# Editing a minibinder against a DUF2225 protein

The target is a bacterial DUF2225 domain-containing protein, possibly a single domain of it.

Target sequence: MAEPDTHMPGKPCPICSQLKDEEYAFQKFGREENNTSLPIATNLLTKVHDFHPLSNRKFQLHQCPQCASCFLYRTDYEYLVNGSEDEEFLTRLTTEQTEVYLNHILLNNPLS

Starting binder: QLRRFYERKFLSREQRRFLRKIEAAIASGASRRAIIRIVNEFLRENPDPDMPEFGFEVMHEVLR

All structures and binding outcomes here are computed predictions, and none comes from an experiment.

## Mutant 1

Here the binder edits R32->E and N40->D sharply lower predicted binding. In the starting design, both sit in helix 3: R32 forms a salt bridge with target E96, and N40 grazes target V100 and N103. The mutant cannot be placed reliably, so its contacts are unknown. Adding acids near target E96 and E99 plausibly causes repulsion.

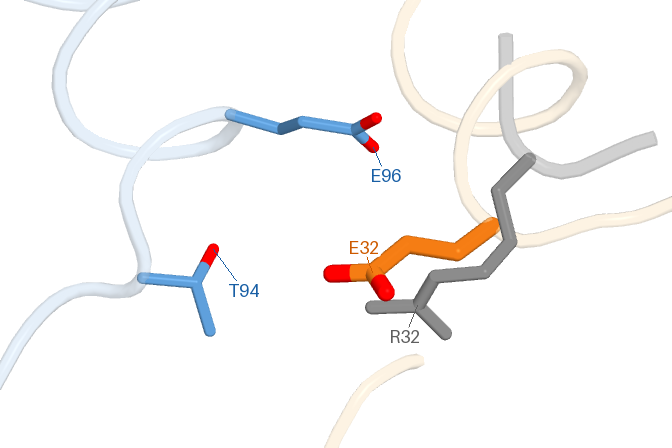
R32->E near target T94 and E96, with the old side chain gray, the new one orange and target residues blue. Dashes in these pictures mark polar contacts in a single prediction; a bond that most other predictions lack is treated as absent in the text.

## Mutant 2

Computed for R33->H and N40->Q: weaker binding to the target. The longer Q40 settles against target V100, but H33 loses the salt bridge that R33 makes with target E99. Histidine is shorter and mostly uncharged, so the lost charge pair may outweigh the new packing. The starting binder remains the working design.

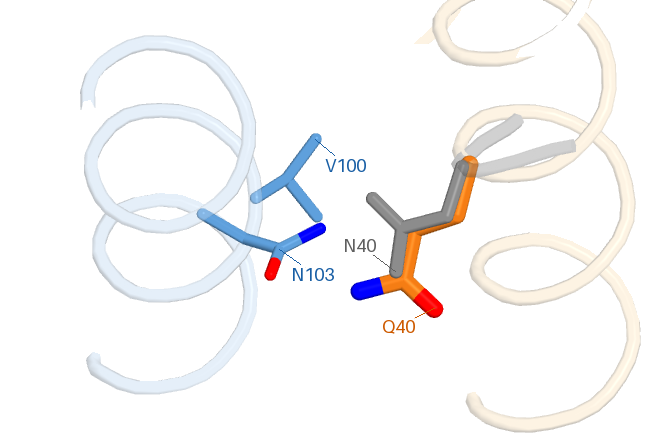
N40->Q beside target V100 and N103.

## Mutant 3

Predicted binding after I36->V is better than that of the working design. Like isoleucine, valine at this helix 3 position rests against target E96 and V100, while binder E53 loses contact with target F59. The smaller side chain may seat more comfortably, but the contacts do not explain the gain. V36 is carried forward.

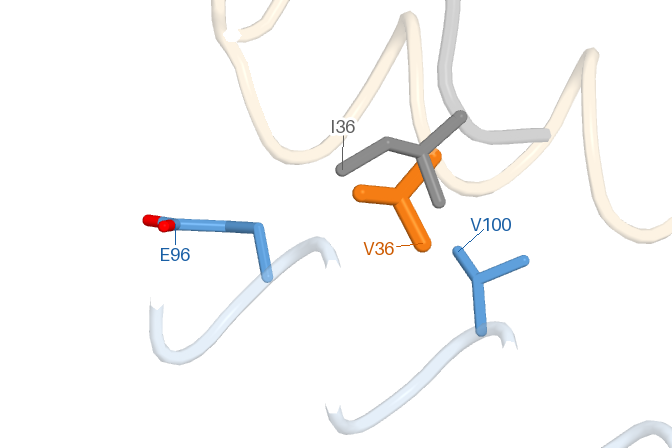
I36->V beside target E96 and V100.

## Mutant 4

Under F56->M and M59->A, the predicted affinity moves steeply downward. Both sit in binder helix 4, where F56 lies against target F59, V100, Y101 and H104, and M59 against target Q97, V100 and Y101. No dependable pose emerges. Removing a ring and most of a long side chain together probably hollows out a hydrophobic core.

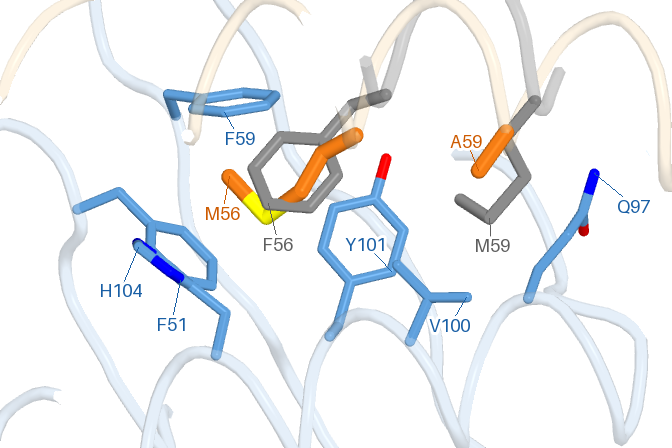
F56->M and M59->A among target F51, F59, Q97, V100, Y101 and H104.

## Mutant 5

The predicted binding call for R33->Y, P52->Q and F56->L is a large loss. In the working design, R33 has no lasting target contact, P52 leans on target H104, and F56 fills the largely aromatic patch. The mutant's placement is too uncertain to read. Leucine may be a poor substitute for the ring, though the other edits could contribute.

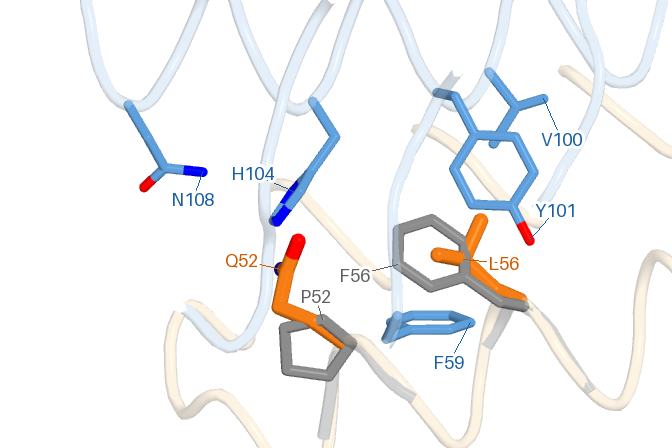
F56->L and P52->Q laid onto the earlier design's pose, near target F59, V100, Y101, H104 and N108.

## Mutant 6

When it comes to H60->G, predicted binding gets worse. H60, in helix 4, both touches and hydrogen-bonds to target Y101, whereas glycine only brushes target Q97. The backbone hydrogen bond between binder L63 and target Q97 also disappears. The missing side chain likely matters, and glycine may also loosen the end of the helix.

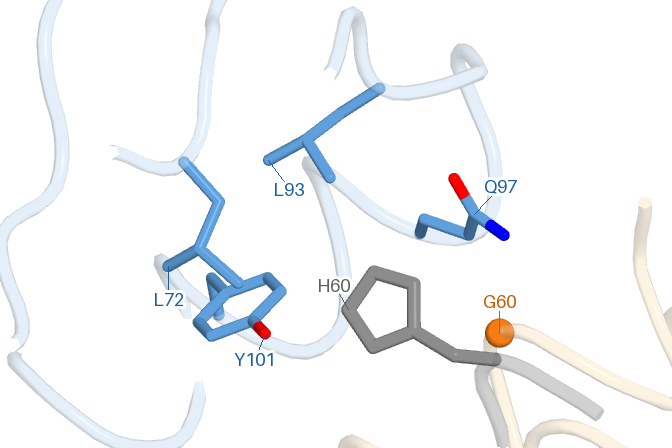
H60->G near target L72, L93, Q97 and Y101.

## Mutant 7

Here R32->E, P52->K and L63->I lower predicted binding. K52 still meets target H104, and I63, in the binder's tail, keeps the backbone hydrogen bond to target Q97 while adding packing there. E32, however, replaces the salt bridge to target E96 with a close pairing of negative charges. That repulsion is the likeliest cause and fits mutant 1.

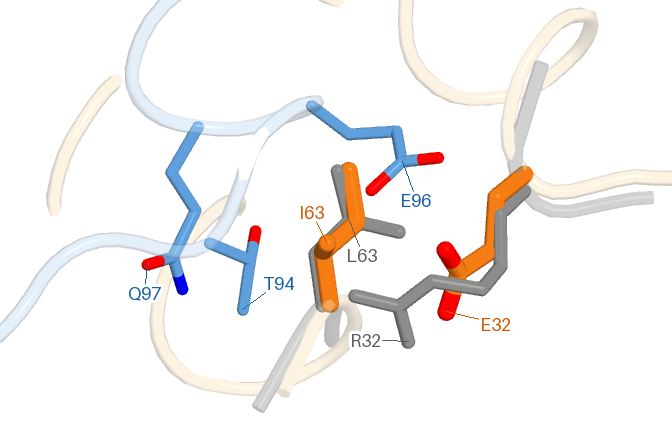
L63->I and R32->E near target T94, E96 and Q97.

## Mutant 8

Computed for V36->Y and M59->N: much weaker binding to the target. Beforehand, V36 contacts target E96 and V100, and M59 covers target Q97, V100 and Y101. The mutant finds no trustworthy pose. Tyrosine may crowd a site that suits valine, while asparagine offers a short polar group to a mostly nonpolar surface.

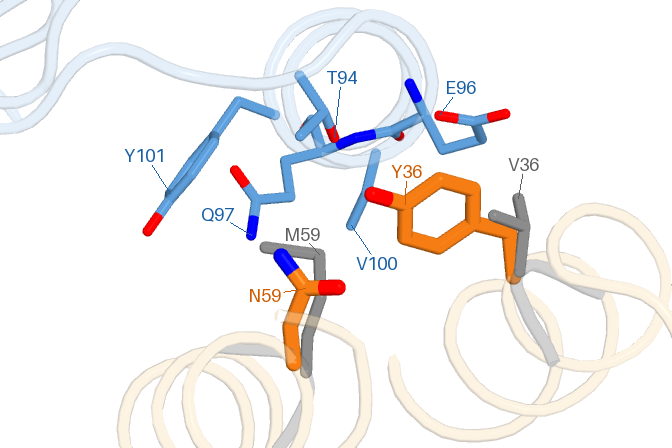
M59->N and V36->Y laid onto the earlier design's pose, near target T94, E96, Q97, V100 and Y101.

## Mutant 9

Predicted binding after N40->V, D48->E and V62->A is worse than that of the working design. V40 sits more firmly against target N103 than asparagine does, and binder R44 gains contact with target L107. Binder positions 48 and 62 make no persistent target contact before or after. The contacts leave this loss unexplained.

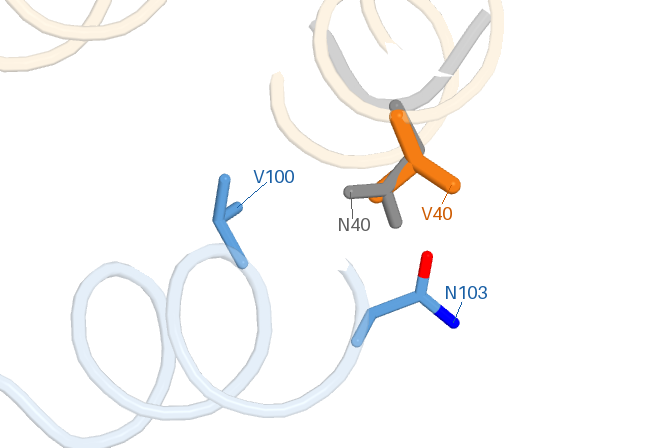
N40->V beside target V100 and N103.

## Mutant 10

Under V39->F and P49->E, the predicted affinity moves upward. F39, in helix 3, keeps valine's contact with target V100, while position 49, in helix 4, stays clear of the target. Elsewhere, binder R44 reaches target L107, binder L63 gains contact with target E96 and a backbone hydrogen bond to target T94, and binder F56 leaves V100. The larger ring may adjust how the helices sit, but neither edit is tested alone. Both join the working design.

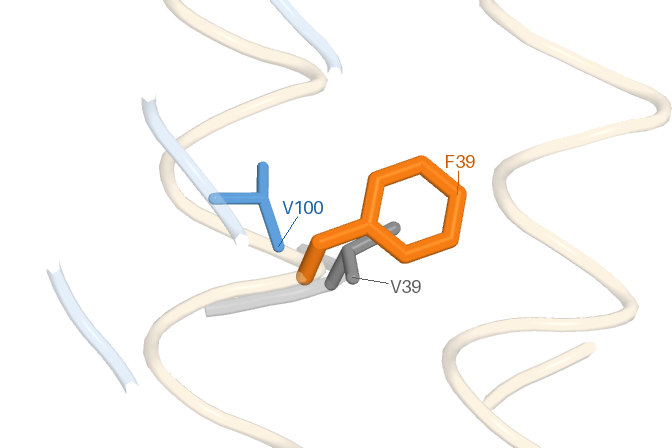
V39->F beside target V100.

## Mutant 11

The predicted binding call for R37->N, P52->A and E57->M is a gain. Position 37 remains off the interface, and A52 touches target H104 more lightly than proline does. Where E57 has no stable contact, M57 lies against target F59 and R74 on the strands. Binder E49 now meets target H52, and binder E53 regains target F59 and forms a salt bridge with target R57. Binder V36 loses target V100, and L63 gives up its recent contacts.

Methionine's flexible, nonpolar chain plausibly extends the hydrophobic patch, though the credit belongs to the group. All three edits are carried forward.

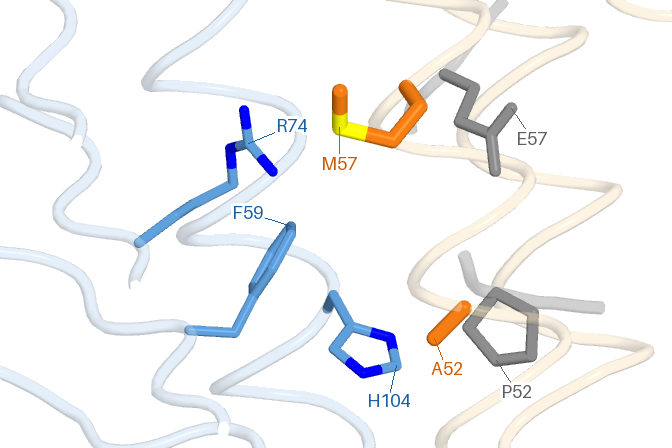
E57->M and P52->A near target F59, R74 and H104.

## Mutant 12

When it comes to F39->Y, R44->F and A52->R, predicted binding gets much worse. Y39 still touches target V100, but F44 loses arginine's contact with target L107. R52 reaches L107 instead and hydrogen-bonds to target N108. The binder shifts, breaking the salt bridges from its R32 to target E96 and its E53 to target R57. New contacts, including a hydrogen bond from R32 to target T94, apparently fail to compensate.

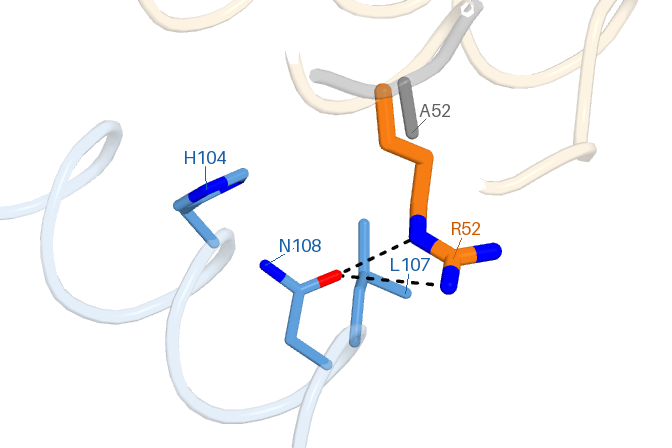
A52->R near target H104, L107 and N108, with the old binder laid onto the new pose.

## Mutant 13

Here M59->N alone lowers predicted binding. Asparagine keeps contact with target Q97 and V100 and hydrogen-bonds to the Q97 backbone, but it no longer reaches target Y101. Binder H60 gains a backbone hydrogen bond to Q97 as binder L63 loses its own. Methionine's nonpolar reach seems worth more than the added polar bond, consistent with mutants 4 and 8.

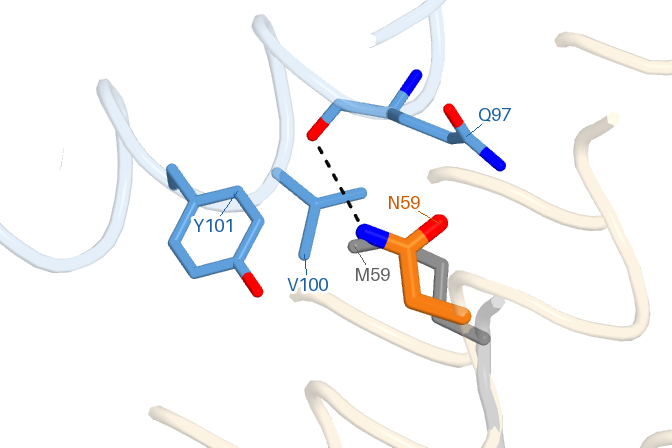
M59->N beside target Q97, V100 and Y101.

## Mutant 14

Computed for L43->F, E53->W and M57->I: far weaker binding to the target. F43, in helix 3, presses on target V100 and H104, which leucine only skims. W53 retains contact with target F59 but cannot form the salt bridge to target R57. The shorter, branched I57 loses target F59 and R74. Those losses along helix 4 probably outweigh the extra packing.

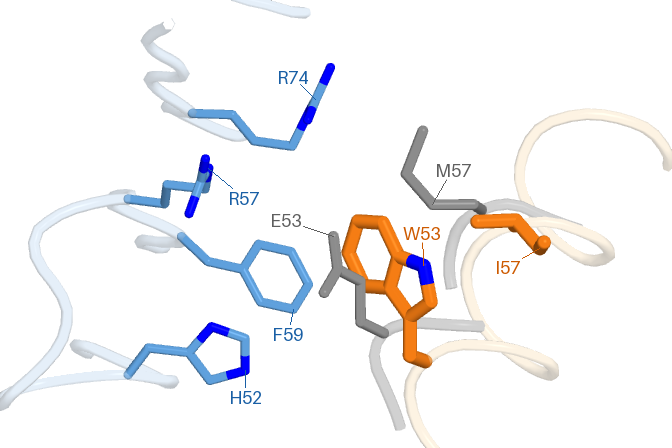
E53->W and M57->I near target H52, R57, F59 and R74.

## Mutant 15

Predicted binding after N40->I and L63->M is about on par with that of the working design. I40 trades asparagine's contact with target N103 for glancing touches on target E99, V100 and N103. M63 adds contact with target E96 and preserves the backbone hydrogen bond to target Q97, which needs no particular side chain. Neither edit is kept.

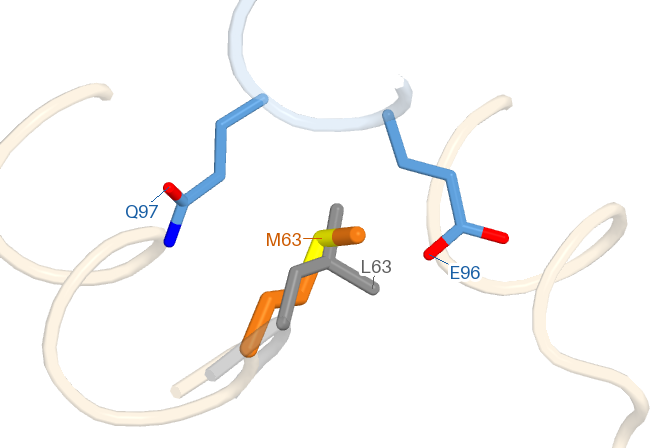
L63->M beside target E96 and Q97.

## Mutant 16

Under L43->M, R44->A and E49->P, the predicted affinity falls sharply. M43 settles against target H104, A44 loses target L107, and P49 swaps packing against target H52 for a backbone hydrogen bond. Farther away, binder R33 loses its salt bridge to target E99, binder V36 leaves target E96, and binder M59 leaves target Q97. Helix 3 appears to lose its grip, but no single edit can be blamed.

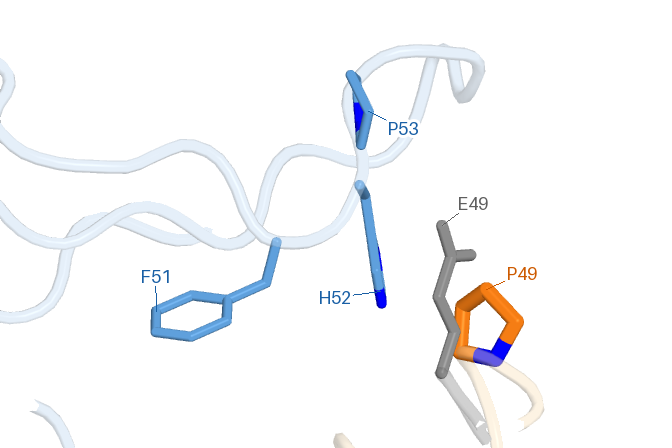
E49->P near target F51, H52 and P53.

## The final design

Mutant 11 is the best overall, carrying I36->V, R37->N, V39->F, P49->E, P52->A and E57->M. Its predicted binding is far better than the starting binder's, and its interface is modelled with confidence.

Final binder: QLRRFYERKFLSREQRRFLRKIEAAIASGASRRAIVNIFNEFLRENPDEDMAEFGFMVMHEVLR

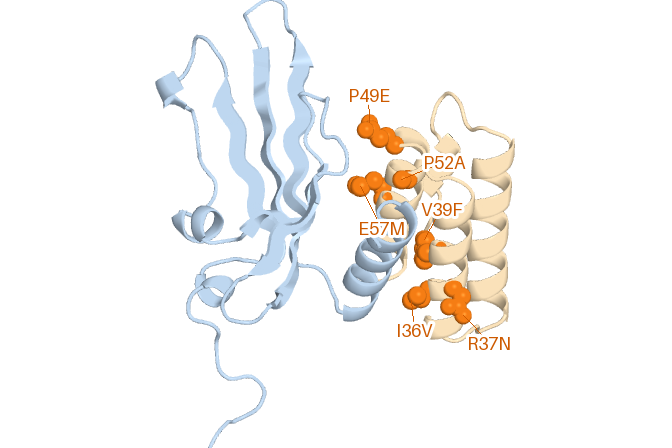
The final complex, with the target pale blue, the binder pale orange and side chains that differ from the start as orange spheres.

## What this target wants

The predictions favor a hydrophobic center on binder helix 4: aromatic F56 against target F51, F59, Y101 and H104, flanked by long, flexible M57 and M59. Binder H60 adds a hydrogen bond to target Y101, and the backbone of binder residue 63 holds target Q97. On helix 3, they favor compact V36 beside target E96 and accommodate F39 against target V100.

Around this center, they favor complementary charges: binder R32 and R33 opposite target E96 and E99, and binder E53 opposite target R57. Binder R44 supplies a long side chain that reaches target L107.

The predictions disfavor glycine at binder position 60 and asparagine at 59, each tested alone. Evidence from combined edits also argues against an acid at 32, a bulky ring at 36, and removing the ring at 56 or the arginine at 44. New contacts bring no predicted benefit in the mutants that also break these salt bridges.